# Fitting a nanobody to the surface of cytidine deaminase

This site on cytidine deaminase posed a problem of mixed chemistry. Isoleucines on a helix and a tyrosine on a strand offered nonpolar surface, but acidic and basic side chains lay close by. A binder had to cover the greasy part without stranding charges away from water.

Target sequence: MAIDLIRSAIEASQNAYVPYSHFPIGAAVKAKDGQIYQGCNIENASFGLTNCGERTAIFKAISEGQRDLEEIAIYGETQEPISPCGACRQVMAEFFEPTAQVTLAAKDGRTAKMTVGDLLPYSFLDLK

Starting nanobody: QVQLVESGGGLVRPGGSLRLSCAASGSIDDFGAMGWYRQAPGKQRELVARIYYFGVPLYADSVKGRFTISRDNAKNAVYLQMNSLKPEDTAVYYCNAYDRYRPGAEYWGQGTQVTVSS

Structure prediction before any mutation:
Amino acid sequence: MAIDLIRSAIEASQNAYVPYSHFPIGAAVKAKDGQIYQGCNIENASFGLTNCGERTAIFKAISEGQRDLEEIAIYGETQEPISPCGACRQVMAEFFEPTAQVTLAAKDGRTAKMTVGDLLPYSFLDLK
Amino acid sequence: QVQLVESGGGLVRPGGSLRLSCAASGSIDDFGAMGWYRQAPGKQRELVARIYYFGVPLYADSVKGRFTISRDNAKNAVYLQMNSLKPEDTAVYYCNAYDRYRPGAEYWGQGTQVTVSS
């Protein structure tokens, strides 16, 4: 279990800008070199401009030059581990191998583990 | 049957300190998270602080830097150290725990009164 990554996701959620939903989400991405990049959801009055915590963390890592992303943890203040939205799943599929581990954490400390491939069951492996 | 019992509440002057304790009848290793909520008269119960079984704390913005949550497995208890108390901290404080192994199961104490006044 990547407890350090879940810790980072929880820490990131505390910086969330969520005046409209009031649901903080945090994410942490681990690159192959061991560096960790945090992101939180950043809402906008125009909801189409809202950036999710997952994408914030991934884009931060990519913009700092990372190309080898190994795993991601996502934390939500929810009863059950929260599932990423379709847009976030597509972004994960772009930058992670299908076998990369995804850990979803809920407010009670419980986790769900799956792969990026599990999140997009109809993705075509020939896209790589 | 899990029971949570709070203690350490009381009357204190502004700027003072209190330490709340929450003792559990079962092992606190069986909880995914334990924490403190508070409820002032006429207001909704709000999260104050939570500590996860892996040691990470989470605090409400209104108490960051003043309150510290900790757990002590040997004493089977969770503590809330409350420093620099303000009248706005006056509330009934409730201990809360989430079961680590039974999804959706959570437990509540009966509450302890904290009053901050001149």
């Amino acid at each position: 279990m990547a407890i350090d990554l879940i810790r980072s996701a929880i820490e990131a959620s505390q910086n969330a800008y969520v005046p409209y939903s009031h649901f903080p989400i945090g994410a942490a991405v681990k690159a192959k070199d061991g560096q960790i990049y945090q992101g939180c959801n950043i809402e906008n009055a125009s909801f189409g401009l809202t950036n999710c915590g997952e994408r914030t963390a991934i884009f931060k890592a990519i913009s700092e030059g990372q190309r080898d992303l190994e795993e991601i943890a996502i934390y939500g203040e929810t009863q059950e581990p929260i599932s990423p939205c379709g847009a976030c799943r597509q972004v994960m599929a772009e930058f992670f191998e299908p076998t990369a581990q995804v850990t979803l954490a809920a407010k009670d400390g419980r986790t769900a583990k799956m792969t990026v491939g599990d999140l997009l069951p109809y993705s075509f492996l020939d896209l790589k | 049957q899990v029971q949570l019992v709070e203690s350490g509440g009381g009357l204190v002057r502004p700027g003072g300190s209190l330490r709340l304790s929450c003792a559990a009848s079962g092992s606190i290793d069986d909880f995914g998270a334990m924490g403190w909520y508070r409820q002032a008269p006429g207001k909704q119960r709000e999260l104050v602080a939570r500590i996860y079984y892996f040691g990470v704390p989470l605090y409400a913005d209104s108490v960051k830097g003043r309150f510290t949550i900790s757990r002590d497995n040997a004493k089977n208890a969770v503590y809330l150290q409350m420093n620099s108390l303000k009248p706005e901290d006056t509330a009934v404080y409730y201990c809360n725990a989430y079961d680590r192994y039974r999804p959706g199961a959570e437990y509540w104490g009966q509450g302890t009164q904290v009053t901050v006044s001149s």

No design was tested at the bench; all structures and binding effects are model predictions. Residues are numbered sequentially along each chain, without an antibody numbering scheme. Every swap was in the nanobody, and target residues are labelled as such. Each mutant was built from and compared with the current lead, initially the starting nanobody.

## The edges of CDR2

The first mutant was Y53N/L58P. In CDR2, Y53 grazed target G109, while L58 lay lightly against target I10, Q14, Y75 and E77. It ranked far worse, and no reliable binding arrangement emerged. Proline may have distorted the backbone, though either swap could have been responsible.

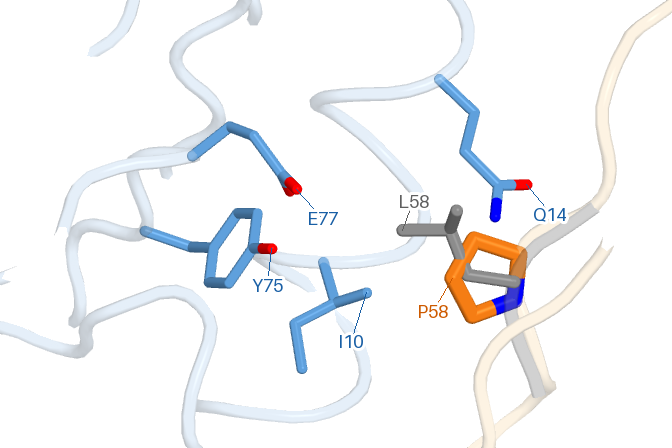
L58P overlaid on the earlier pose near target I10, Q14, Y75 and E77, with the old side chain gray, the new one orange and target residues blue, as in all close-ups. These views use one predicted model apiece and draw its polar contacts as dashes; the text counts only contacts that most of the models share.

L58N/G104T/E106Q changed the same leucine and two CDR3 residues: G104, which brushed target Q79 and R110, and E106, which had no lasting contact. This was predicted to impair binding severely, and the model could not place the nanobody with confidence. Asparagine was perhaps too short and polar to sit beside target I10.

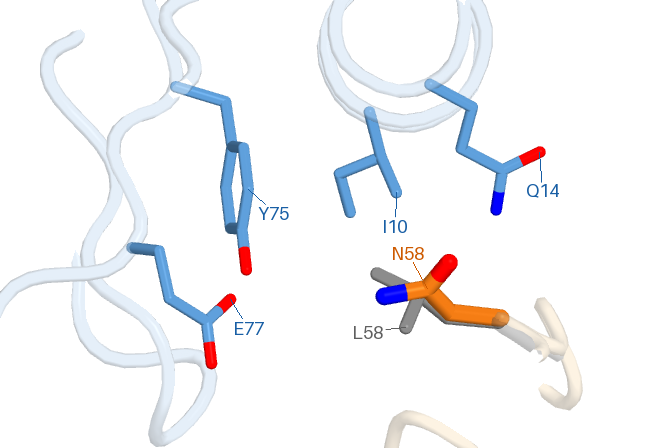
L58N overlaid on the earlier pose near target I10, Q14, Y75 and E77.

G55E/D99Y altered two peripheral residues, G55 near target R7 and D99 near target D108. The mutant ranked worse and its placement was uncertain. Such faint original contacts did not explain the decline.

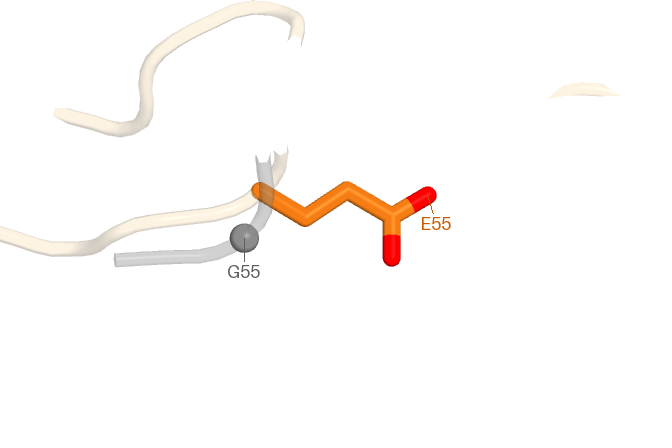
G55E, with no target residue close enough to draw.

## Around the target's K107–D108 loop

In Y98Q/R100M, the CDR3 residues replaced were Y98, which rested against target K107 and D108, and R100, which skimmed target R110. Predicted binding was greatly impaired, with no dependable pose. Losing the flat ring at 98 was one plausible cause.

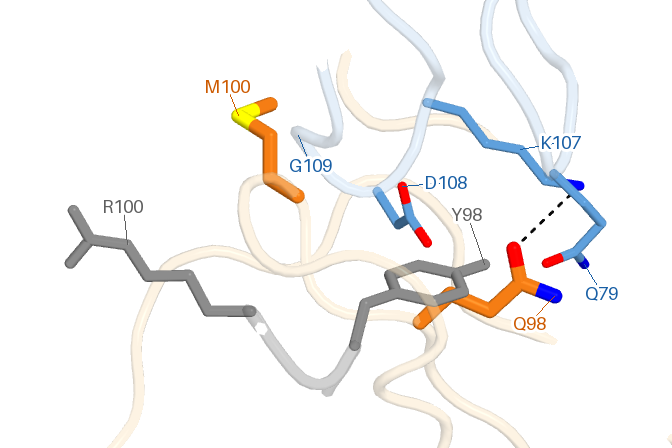
Y98Q/R100M beside target Q79, K107, D108 and G109.

G32A/Y52F/F54G spanned CDR1 and CDR2. G32 grazed target D108 and G109. Y52 lay against target I10, Y75 and K107 through G109, hydrogen-bonding to that tyrosine and the lysine's backbone. F54 covered target I3 and I10, and its backbone hydrogen-bonded to target R7. The mutant ranked far worse and found no settled position. Removing the whole side chain at 54 probably sacrificed nonpolar contact, but the swaps could not be separated.

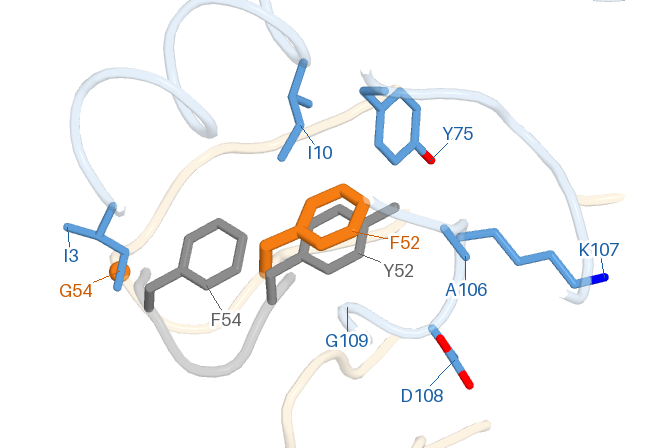
Y52F/F54G among target I3, I10, Y75 and A106 through G109.

A33S/R100I came next, with A33 in CDR1 sitting against target D108 and R100 just reaching target R110. It too ranked far worse, without a trustworthy pose. Both mutants lacking R100 had fared badly, although its slight contact did not show why.

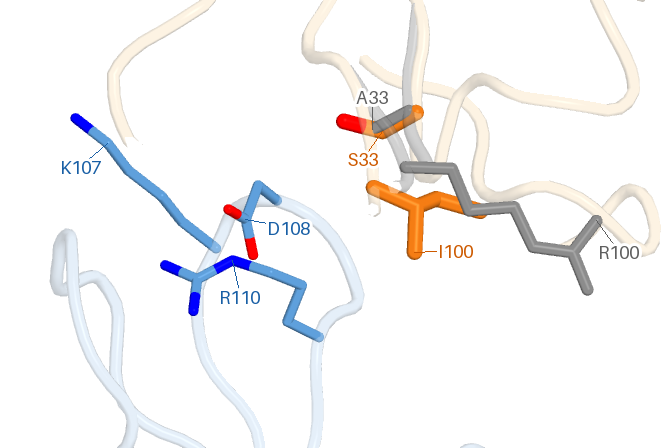
A33S/R100I overlaid on the earlier pose near target K107, D108 and R110.

L58M/Y98H revisited the leucine loosely touching target I10, Q14, Y75 and E77 and the tyrosine against target K107 and D108. It was predicted to improve binding and became the current lead. M58 settled against target I10 and Q14, while H98 kept the tyrosine's partners. Elsewhere, R50 gained a hydrogen bond to target Y75, and the Y59 backbone gained one to target Q14. Y52 lost its bond to the target K107 backbone and its contact with target D108, and F54 left target I10. Flexible methionine may have fitted the helix better, with histidine preserving a ring at the loop, but neither swap was tested alone.

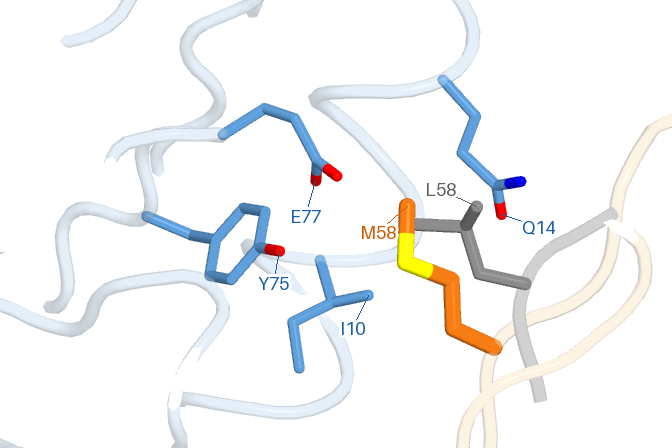
L58M beside target I10, Q14, Y75 and E77.

H98Y/G104I restored tyrosine against target K107 and D108 and enlarged a glycine that brushed target Q79. The mutant ranked far worse and could not be positioned reliably. Since the starting design had accommodated Y98, suspicion fell mainly on isoleucine, which may have crowded or stiffened CDR3.

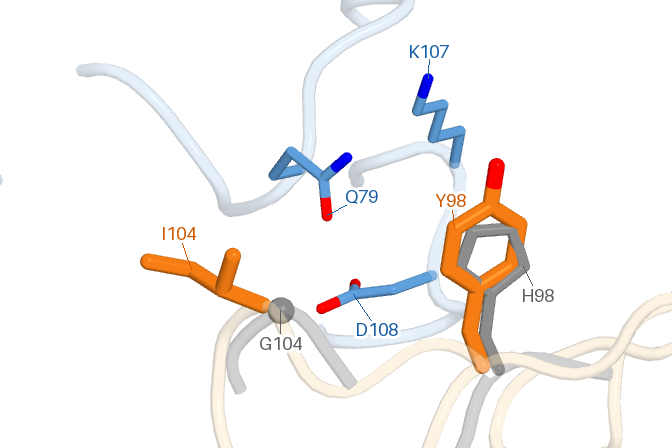
H98Y/G104I near target Q79, K107 and D108.

## The patch between target I10, Y75 and G109

Y52K/V56I replaced Y52, which contacted target I10, Y75, K107 and G109 and still hydrogen-bonded to that tyrosine, and V56, which leaned on target R7. A large impairment of binding was predicted, and no convincing complex formed. Lysine would likely have put an unwelcome charge between target I10 and K107.

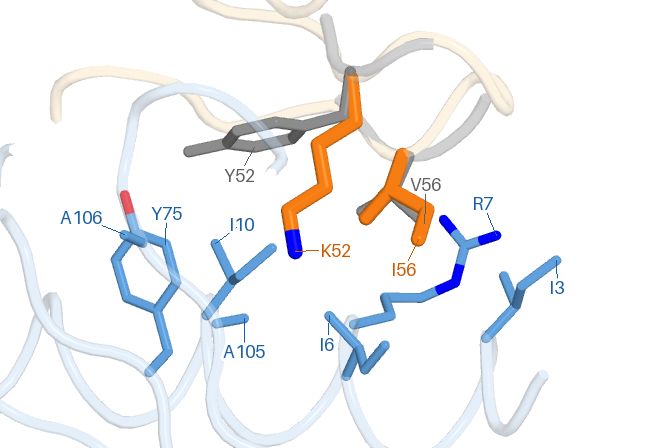
Y52K/V56I overlaid on the earlier pose near target I3, I6, R7, I10, Y75, A105 and A106.

A33S/Y52G removed the same ring and added a hydroxyl to the alanine against target D108. It ranked far worse, leaving the pose unresolved. Glycine presumably left a hollow, though A33S had now appeared in two poorly ranked mutants and might have contributed.

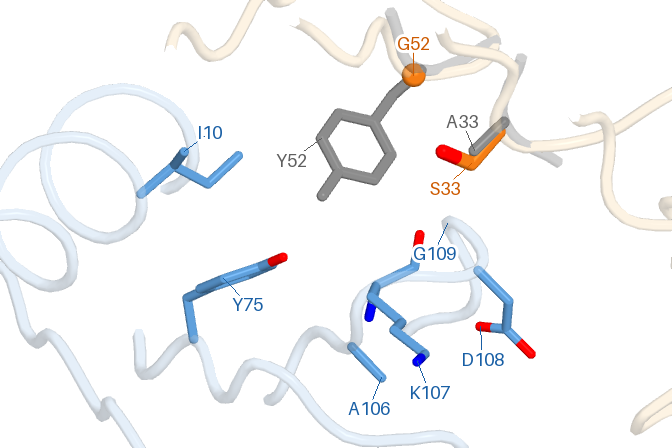
A33S/Y52G overlaid on the earlier pose near target I10, Y75 and A106 through G109.

Y52F alone deleted just the hydroxyl from the tyrosine that hydrogen-bonded to target Y75. This ranked better and was carried forward. F52 gave up that bond but still lay against target I10, Y75, K107 and G109. The ring evidently mattered more than the hydroxyl, which may have been costly to bury. The result also pointed toward F54G or G32A as the trouble in the earlier triple mutant, although the background differed.

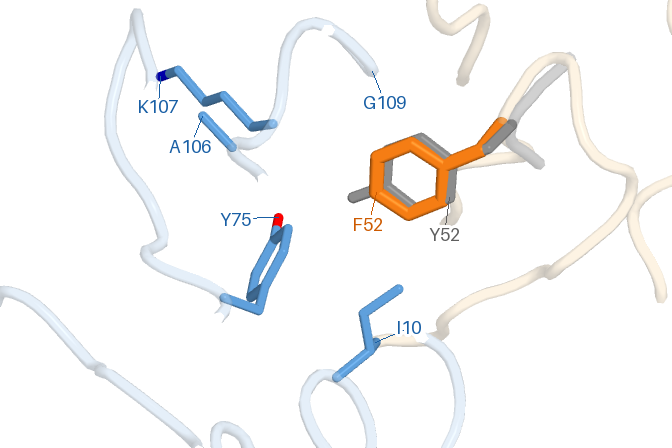
Y52F among target I10, Y75, A106, K107 and G109.

G32N/F52D put aspartate in place of that phenylalanine and asparagine in place of the glycine grazing target D108 and G109. It was predicted to impair binding sharply, with no credible pose. A short, charged side chain was probably a poor cover for this largely nonpolar patch.

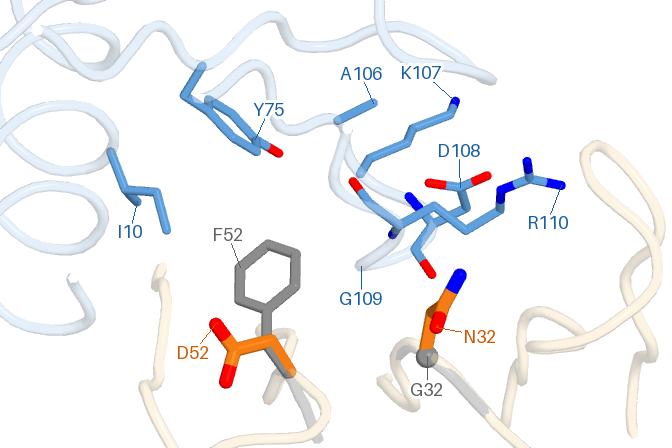
G32N/F52D overlaid on the earlier pose near target I10, Y75 and A106 through R110.

## The target's first helix and the surrounding rim

Y53N was then tried alone, at a position lightly touching target M1 and G109. It ranked about the same, so the current lead kept Y53. N53 still brushed target G109. The ring seemed dispensable here, making L58P the likelier problem in the first mutant.

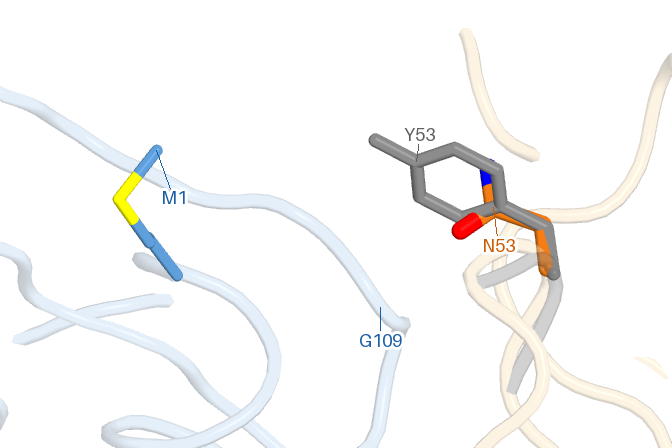
Y53N near target M1 and G109.

F54Y/Y101E/R102E changed F54, by then against target M1, I3, I6 and G109, and two CDR3 residues that skimmed target R110. Binding was predicted to improve, and all three swaps were kept. Y54 contacted target I3, I6 and G109, while both glutamates only grazed target R110. Replacing a positive charge with negative ones near that arginine may have helped, but no salt bridge appeared and no swap could be credited individually.

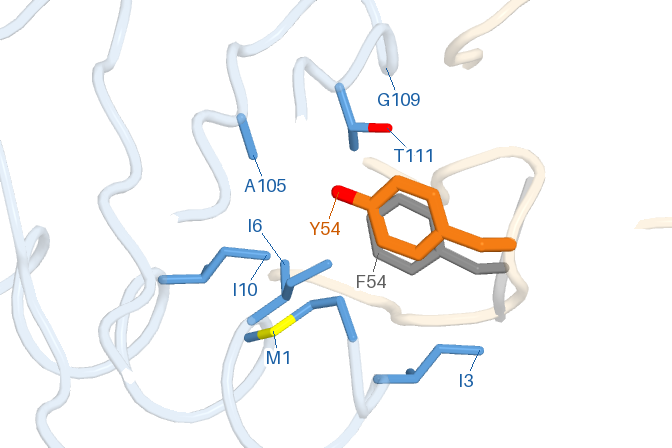
F54Y among target M1, I3, I6, I10, A105, G109 and T111.

R50W/M58N/E106W replaced three engaged residues. R50 formed a salt bridge with target E77, hydrogen-bonded to target Y75 and lay against target K107 despite their like charges. M58 covered target I10 and Q14, and E106 now hydrogen-bonded to target Q79. The mutant ranked far worse and lacked a well-defined pose. Tryptophan could not reproduce the salt bridge, and asparagine probably again suited position 58 poorly.

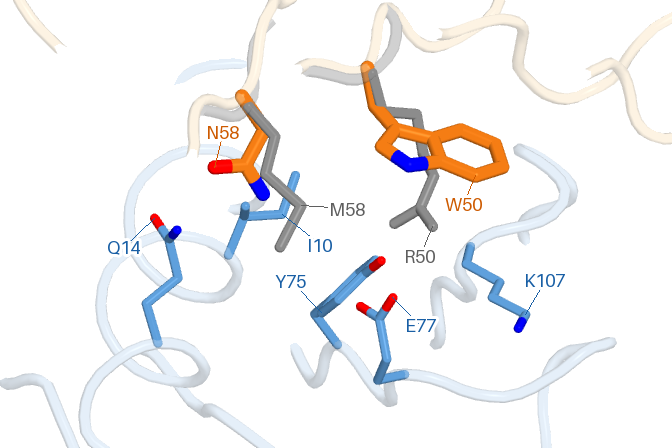
R50W/M58N overlaid on the earlier pose near target I10, Q14, Y75, E77 and K107.

P57D/Y59H changed a proline that brushed target R7 and a tyrosine whose backbone hydrogen-bonded to target Q14. It ranked better and became the current lead. H59 retained the backbone bond, and D57 made no persistent contact, so the contacts did not account for the gain.

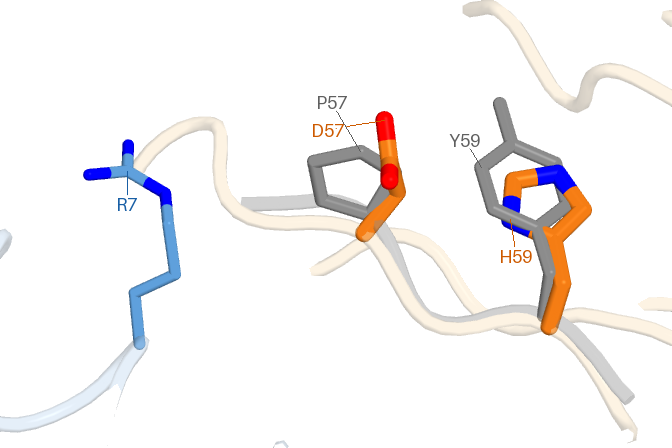
P57D/Y59H near target R7.

F52I/Y53H exchanged the ring against target I10, Y75, K107 and G109, along with its neighbour, now resting on target G109. The model predicted heavily impaired binding and offered no firm placement. Because position 53 had tolerated asparagine, F52I was the likelier cause: isoleucine is nonpolar but lacks a ring's broad, flat face.

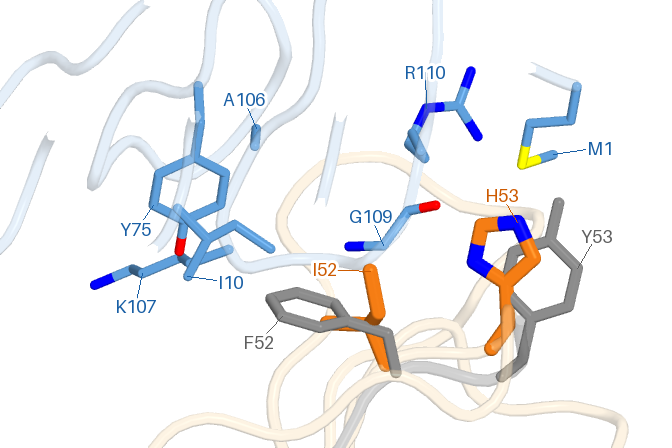
F52I/Y53H overlaid on the earlier pose near target M1, I10, Y75, A106, K107, G109 and R110.

## The interface as a whole

The best design carried Y52F/F54Y/P57D/L58M/Y59H/Y98H/Y101E/R102E. It ranked far better than the start, and its interface was predicted with confidence.

Final nanobody: QVQLVESGGGLVRPGGSLRLSCAASGSIDDFGAMGWYRQAPGKQRELVARIFYYGVDMHADSVKGRFTISRDNAKNAVYLQMNSLKPEDTAVYYCNAHDREEPGAEYWGQGTQVTVSS

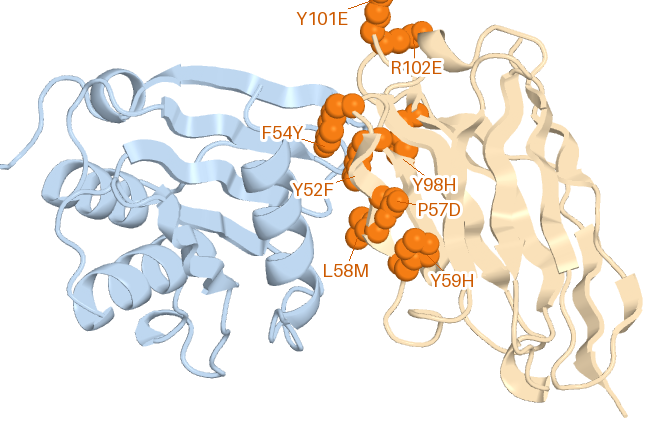
The final complex, with the target pale blue, the nanobody pale orange and side chains that differ from the start as orange spheres.

The predictions favored an interface carried chiefly by CDR2. Position 52 did best with phenylalanine against target I10, Y75, K107 and G109. Position 54 suited an aromatic ring at the start of the target's helix, and 58 a flexible, nonpolar chain beside target I10 and Q14. Around these, R50 paired with target E77 and Y75, the H59 backbone and framework K64 hydrogen-bonded to target Q14, and E106 to target Q79. A33 and a ring at 98 met target D108, while acidic residues were accommodated near target R110.

The predictions argued against non-aromatic residues at 52, glycine at 54, proline or asparagine at 58, bulk at 104 and loss of R50. Those warnings all came from combined swaps, so they were less certain than the preference for phenylalanine over tyrosine at 52.